# Mutations in a minibinder against 3-deoxy-manno-octulosonate cytidylyltransferase

The target was 3-deoxy-manno-octulosonate cytidylyltransferase from a Planctomycetota bacterium.

Target sequence: MLAVSLSVALLNTVPPTTPIVCIPARLHSSRLPRKLLLAESGQALLVHTCQAAAQAFGAQAVLVAVDASELGDVVTEAGFTAVMTSPDHQSGTDRIAEAVRDRPGAIIVNVQGDEPEIDPRHIRRLAQLLDEHPWAGMATLATPGDARDQDDANAVKVVLGHDDRALWFSRAGVVFDREQGCLMQQCFRHIGVYAYRREVLLGYRELPASDLETLERLEQLRAVQAGIGIACAVVADAPAGIDCRADYEAFLRRRGMA

Starting binder sequence: SNALLDELIDLTQRIKREGGITSIQMNKILLAFIALQKAGPEERGKKARELEAIVRKTFKDQPENFEEVMAIVRAQAAQ

Predicted structure:
């Protein structure tokens, strides 16, 4: 009995549960109406994102959290799992929290629906950061930046410490160099993609209100102000997502589809 | 498009995982590499020497890691 039980346990040695790659998808988009359904490539933009995300942990790891049946239909027709979520969510974070509430998975990676060129290595790196850093409740990415990023309030700067710890995020330029009498010319620019431990994601809406989040318009500052550790890795770059018509047309050209 | 930086990140992440450098040392090398990539012709030599000095100090007791990192640095400086 014990020998059989031990043998079964060894045969059933399975790595930790595969992360969920969750893609929040809202039908309404103001800058580019119905952006995720644009299909001039032959497939919906959202499906391109699903396909890119699937390269990280396989298609079965991809979960699309939709707010409209039309989005769900294109996702399921392409062979991916969709789940209906409340149309009233005010953030992608709250949407993916609903989507994963009743599903097993210790790590959730949030991939925006308008990122058809997301690098699967980045998705894998986010999950790896949480495996490497037990102190971290969240993981994110940054890329090296320069003086233009320091001066750009639309670029988020991140200050990195020991053990991949993110120390601070701000739209302001960061790290004054007293010897030079000015800001450092180089900086780290935050890439707004995240992994969460399940318990942090599911509790995110219930975290104390954060005036830093409100002032900066940076959702991760709710975690920072609550004392939740965020691990951050540096990557060479991140492809821009699709925000406007010009972005979409550039995407089509890169695919040879324009 | 930024193939040399991507290669440097992969290499330094491996070295960090093996215990050869800290996150702070890695990040310092990466920032100095970007400074070299973005340097104009008059500053390029200075930025390359500054980066080499950082790499030499970081890997003073790690000759294989020094040479692997410097191969990427030299490739960038040659551009």

All complexes were modeled, and all binding outcomes were predictions drawn from them rather than measurements.

## Arginine in place of Ile9

The binder with arginine in place of Ile9 was predicted to bind far more weakly than the parent sequence, here the starting design. Ile9, in the first helix, had packed against the target's Val234, Val235 and Ala236. The mutant could not be placed reliably on the target, perhaps because a long, charged side chain suited this nonpolar patch poorly. Ile9 stayed.

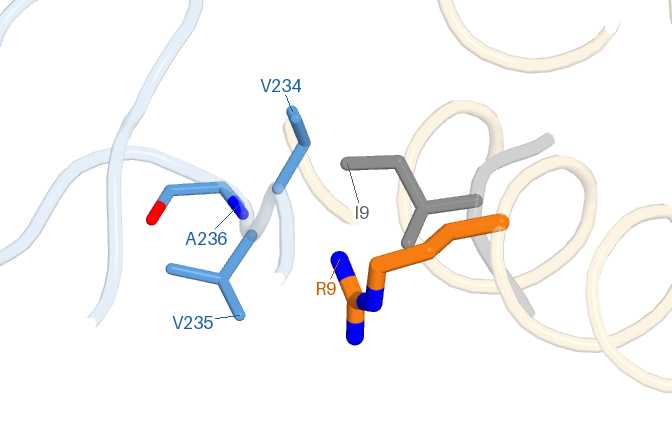
Arginine in place of Ile9 near target Val234, Val235 and Ala236, with the old side chain gray, the new one orange and target residues blue. In every panel, a dashed line is a polar contact in that particular model; only those that persist from model to model count as bonds in the text.

## Glutamate in place of Asp6

When glutamate was put in place of Asp6, predicted binding went up. Both side chains formed a salt bridge from the first helix to the target's Arg121, so the contacts alone did not explain the gain. Glutamate's longer reach and greater preference for helices may have helped. This mutant became the parent sequence.

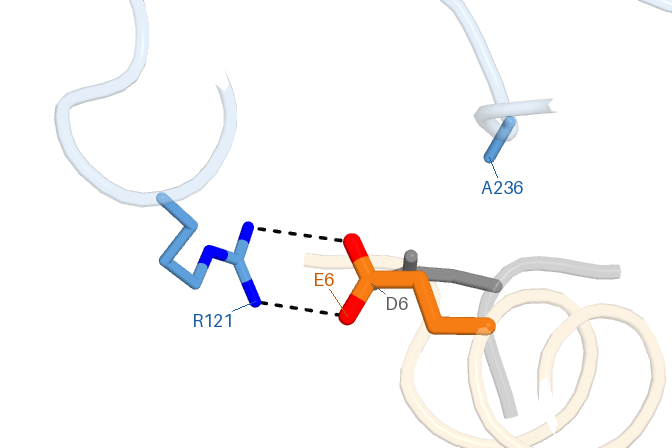
Glutamate in place of Asp6, with target Arg121 and Ala236.

## Proline in place of Glu6

Carrying proline in place of Glu6, the binder was impaired in predicted binding relative to the parent sequence. The salt bridge to the target's Arg121 disappeared, leaving only a glancing contact with its Ala236. Proline also lacks a backbone amide hydrogen and may have disturbed the helix. Glu6 was kept.

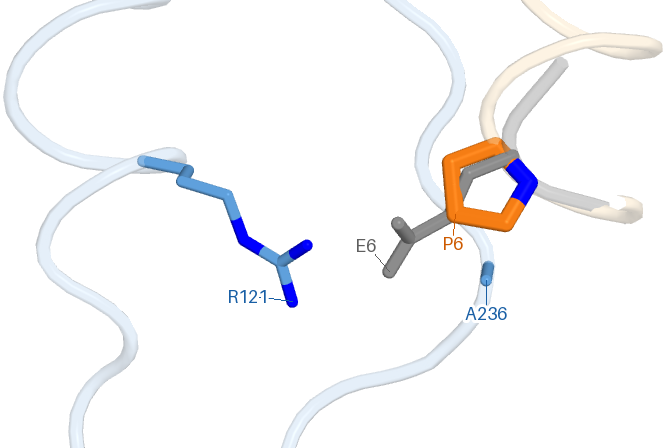
Proline in place of Glu6, with target Arg121 and Ala236.

## Glutamine in place of Lys28

Glutamine in place of Lys28 had essentially no effect on modeled binding. Lys28, in the second helix, had rested against the target's Gln186. In the mutant, binder residues 28 and 24 each made a backbone hydrogen bond to Gln186, and the binder's Arg17 no longer lay near the like-charged Arg125 of the target. These seemingly helpful changes brought no clear gain, and Lys28 remained.

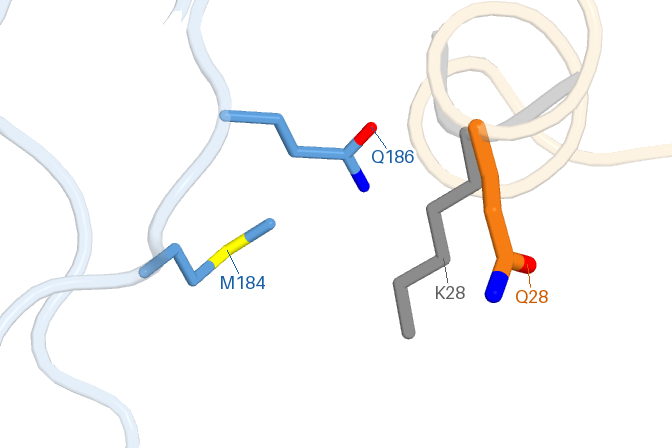
Glutamine in place of Lys28, with target Met184 and Gln186.

## Arginine in place of Asn27

Arginine in place of Asn27 probably made a far worse binder, according to the prediction. From the second helix, Asn27 had packed on the target's Pro144 and Phe188 and hydrogen-bonded to its Cys187 backbone. Arginine kept Phe188 but otherwise met the target's Leu160 and the backbone of its Gly161. The whole binder shifted, and its Ile9 lost contact with target Val234, suggesting that arginine did not fit the original site. The mutation was dropped.

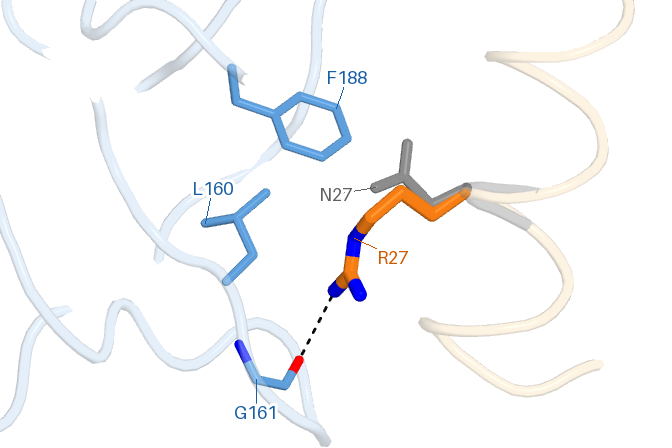
Arginine in place of Asn27, with the old binder laid onto the new pose, beside target Leu160, Gly161 and Phe188.

## Leucine in place of Asn27

For the mutant with leucine in place of Asn27, predicted binding strength grew. Leucine gave up the hydrogen bond to the target's Cys187 backbone but packed against its Pro144, Gln186, Cys187 and Phe188. A nonpolar side chain close to asparagine in size apparently served this largely hydrophobic site better. The mutant became the parent sequence, now carrying Glu6 and Leu27.

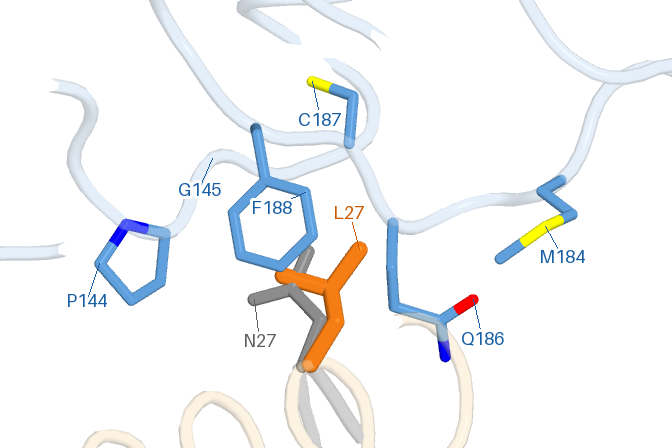
Leucine in place of Asn27, with target Pro144, Gln186, Cys187 and Phe188.

## Tyrosine in place of Leu5

The binder with tyrosine in place of Leu5 was comparable to the parent sequence in predicted binding. Either side chain packed from the first helix onto the target's Ala236, so the larger ring seemed to add little. Elsewhere, binder Ser23 gained contact with target Phe188, while binder Ile34 left target Pro144. Leu5 was retained.

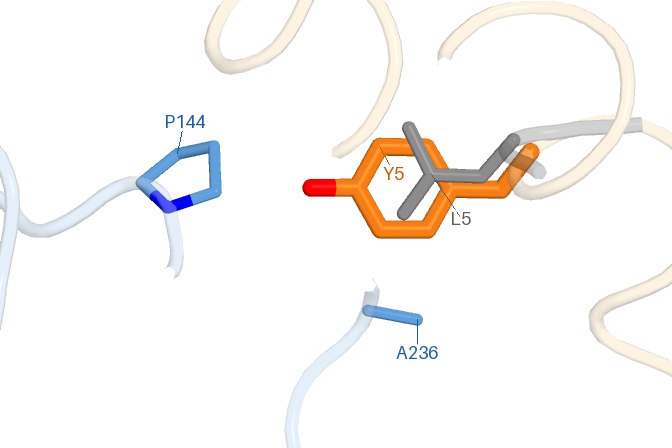
Tyrosine in place of Leu5, with target Pro144 and Ala236.

## Glutamine in place of Leu5

With glutamine in place of Leu5, predicted binding went down. Leucine's packing on the target's Ala236 gave way to faint contacts with that residue and the adjacent Asp237, although binder Ser23 again reached target Phe188. Together with the tyrosine mutant, this suggested that position 5 needed a substantial nonpolar surface. The parent sequence stood.

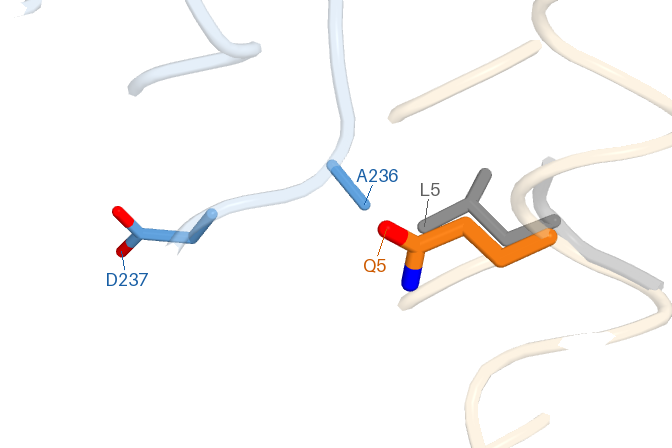
Glutamine in place of Leu5, with target Ala236 and Asp237.

## Methionine in place of Asn2

Carrying methionine in place of Asn2, the binder was about unchanged in computed binding. Asn2, in the N-terminal loop, had only grazed the target's Ala236, and methionine likewise only grazed Ala236 and Asp237, probably too lightly to matter. A new salt bridge between binder Arg17 and target Asp164 brought no evident benefit. Asn2 stayed.

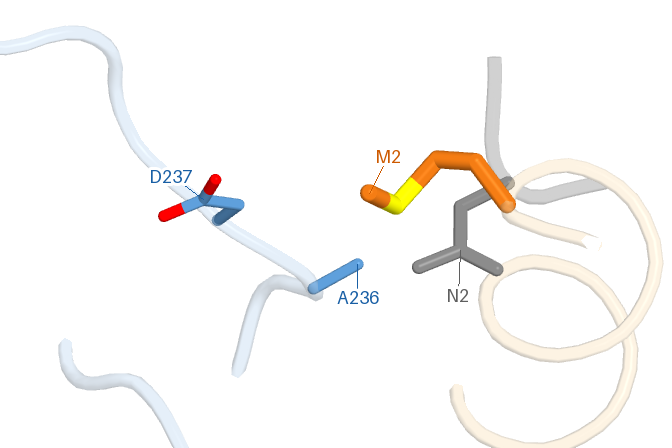
Methionine in place of Asn2, with target Ala236 and Asp237.

## Arginine in place of Lys28

Arginine in place of Lys28 made no appreciable difference to predicted binding. Lysine had packed on the target's Gln186, whereas arginine merely brushed its Asp177, Met184 and Gln186 and formed no salt bridge. Since glutamine had also been neutral, position 28 appeared tolerant of different long, polar side chains. The mutation was not kept.

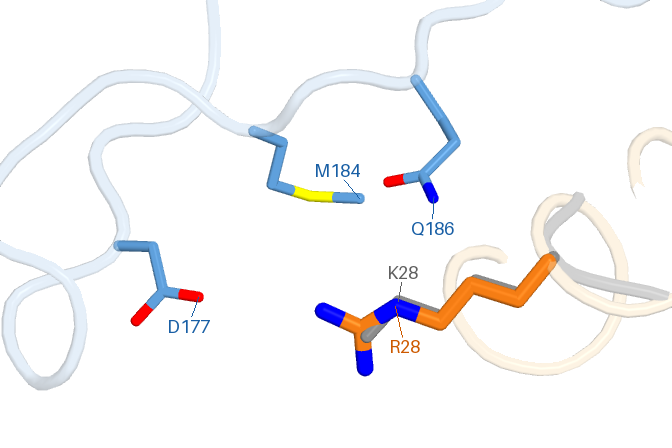
Arginine in place of Lys28, with target Asp177, Met184 and Gln186.

## Asparagine in place of Met26

The prediction marked asparagine in place of Met26 as probably a worse binder than the parent sequence. Methionine had reached from the second helix to the target's Val234, while the shorter, polar asparagine made no lasting contact with the target. The lost hydrophobic packing likely accounted for the decline. Met26 was retained.

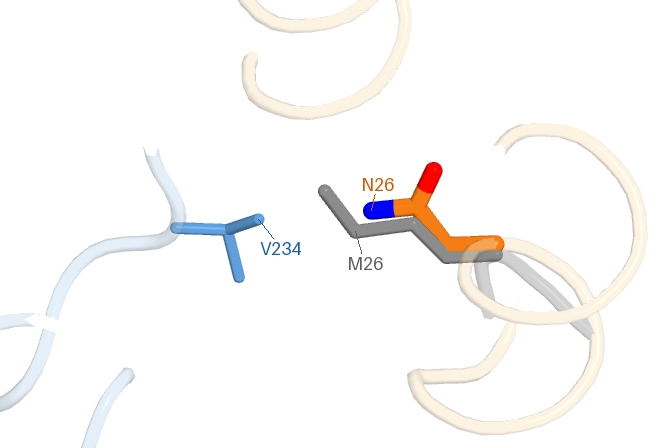
Asparagine in place of Met26, with target Val234.

## Asparagine in place of Ile9

For the mutant with asparagine in place of Ile9, predicted binding strength shrank. Asparagine hydrogen-bonded to the backbone of the target's Val234 and still packed on its Val235, but lost isoleucine's packing on Val234 and Ala236. Binder Ser23 gained target Phe188, and binder Ile34 lost target Pro144. The hydrogen bond apparently could not replace the nonpolar cover, and Ile9 stayed.

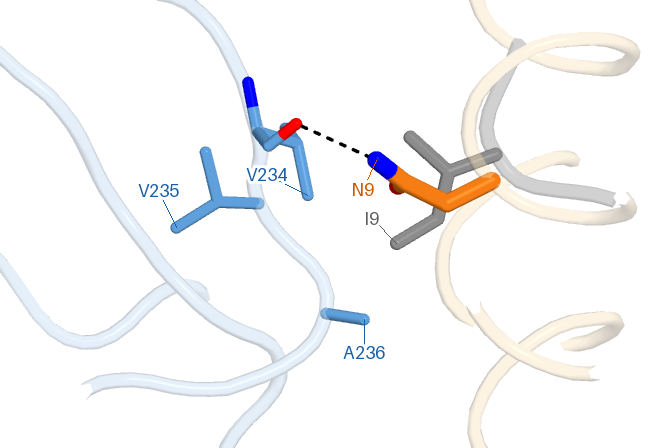
Asparagine in place of Ile9, with target Val234, Val235 and Ala236.

## Methionine in place of Ala77

The binder with methionine in place of Ala77 roughly matched the parent sequence in predicted binding. This position lay in the fourth helix, where neither side chain made a persistent contact with the target, so the added hydrophobic surface presumably had no partner. Ala77 remained.

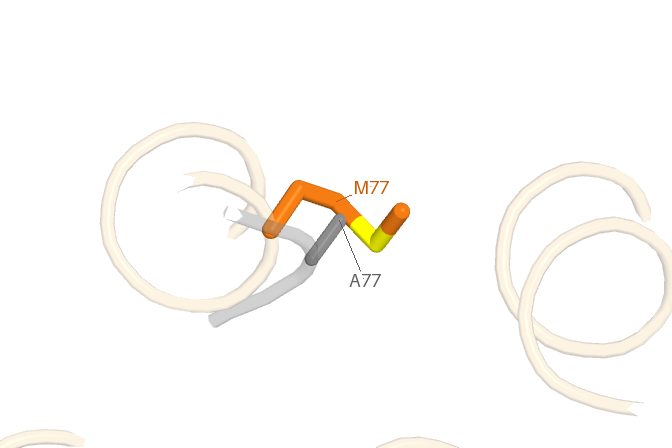
Methionine in place of Ala77, with no target residue near enough to be drawn.

## Glutamate in place of Pro41

When glutamate was put in place of Pro41, predicted binding stayed flat. Neither residue engaged the target from this binder loop, which probably explained why added charge and backbone freedom mattered so little. The parent sequence was unchanged.

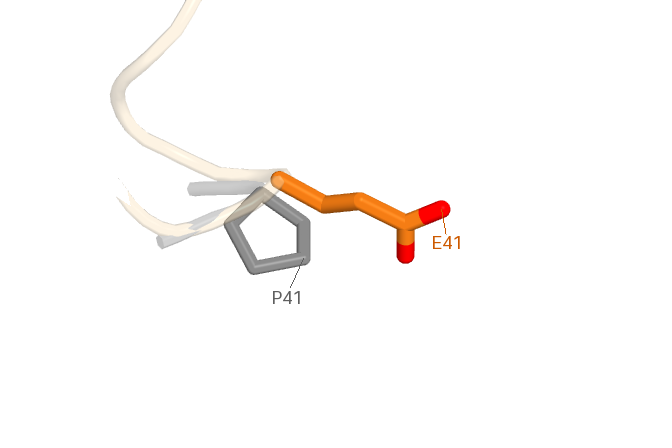
Glutamate in place of Pro41, with no target residue within drawing range.

## Aspartate in place of Ile9

Carrying aspartate in place of Ile9, the binder was severely impaired in predicted binding. Aspartate still packed on the target's Val235 and Ala236 and hydrogen-bonded to the Ala236 backbone, but lost its Val234. Binder Glu6 and Ser23 gained packing on target Arg121 and Phe188, respectively. Both charged substitutions at position 9 had cost more than neutral asparagine, suggesting a heavy penalty for burying charge there. Ile9 was kept.

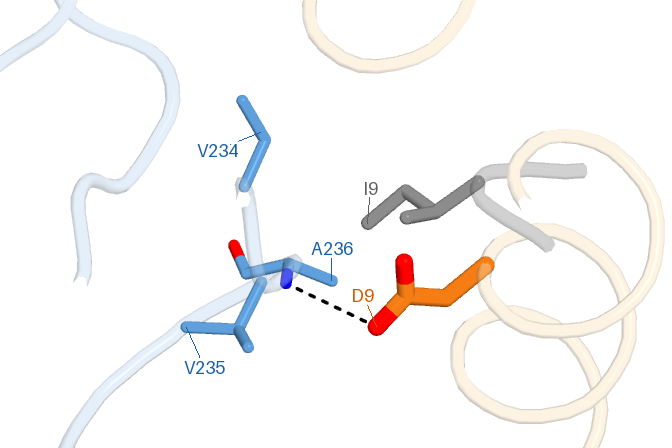
Aspartate in place of Ile9, with target Val234, Val235 and Ala236.

## Arginine in place of Leu31

Arginine in place of Leu31 was predicted to be favorable for binding. Leucine, in the second helix, had packed on the target's Pro144, Gly145 and Gln186. Arginine preserved those contacts, hydrogen-bonded to the Pro144 backbone, and reached the target's Asp146 with both packing and a salt bridge. Its aliphatic stem seemed to stand in for leucine while its charged tip found polar partners. Although binder Lys28 lost contact with target Gln186, this mutant became the parent sequence.

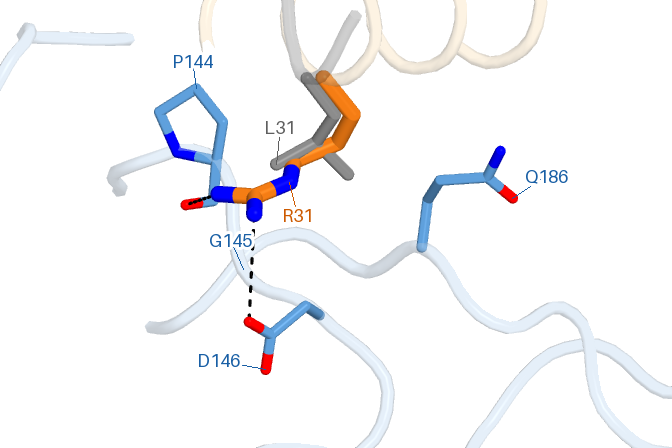
Arginine in place of Leu31, with target Pro144, Gly145, Asp146 and Gln186.

## Phenylalanine in place of Leu27

Phenylalanine in place of Leu27 probably gave a far worse binder, by the prediction. The ring packed on the same target residues as leucine (Pro144, Gln186, Cys187 and Phe188), but the binder's Arg31 lost its packing and hydrogen bond with Pro144. Binder Gln13 also moved from target Asp164 to Val234, while binder Arg17 settled against Asp164. The bulkier side chain may have crowded the site and displaced other contacts. Leu27 stayed.

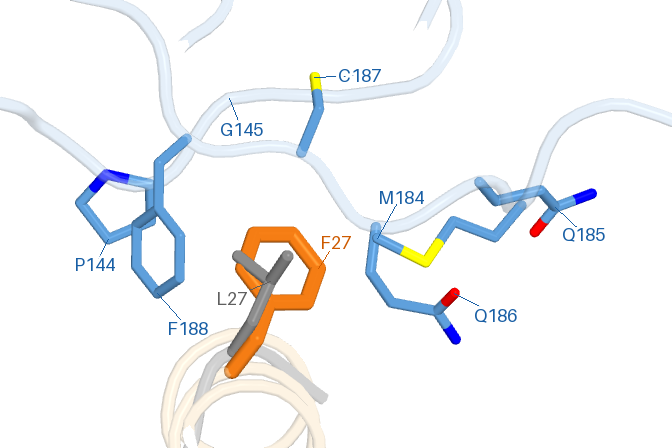
Phenylalanine in place of Leu27, with target Pro144, Gln186, Cys187 and Phe188.

## The resulting design

The best design carried glutamate in place of Asp6, leucine in place of Asn27 and arginine in place of Leu31. It was predicted to bind far better than the starting design, with a confidently modeled interface.

Final binder sequence: SNALLEELIDLTQRIKREGGITSIQMLKILRAFIALQKAGPEERGKKARELEAIVRKTFKDQPENFEEVMAIVRAQAAQ

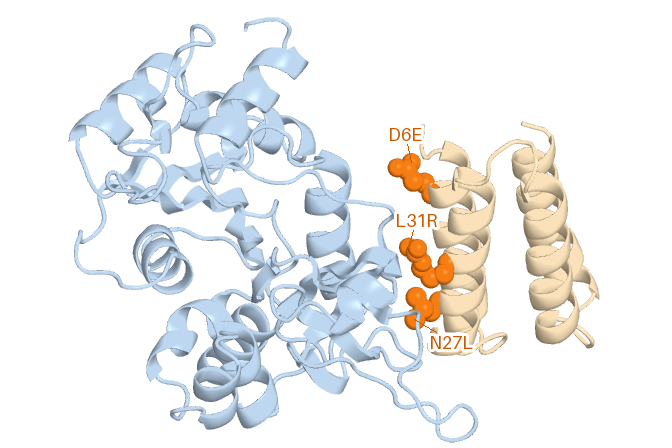
The whole final complex, with the target pale blue, the binder pale orange and the side chains that differ from the start as orange spheres.

## What the predictions favored at this target

The predictions favored nonpolar cover over the target's Val234 to Ala236, supplied by binder Ile9, Met26 and Leu5, with tyrosine tolerated at position 5. Against the target's Pro144 and Gln186 to Phe188, they favored a medium-sized aliphatic residue, leucine, at binder position 27.

Charge was favored where it had a partner: binder Glu6 with target Arg121, and binder Arg31 with target Asp146. Binder Gln13 and Lys16 also engaged target Asp164 in the final model, but were never varied. The mutations tried at binder positions 2, 28, 41 and 77 made little difference.

The changes to avoid were small or medium polar residues at binder positions 5, 9 and 26, proline at 6 and, above all, either charge at 9 or a large side chain at 27.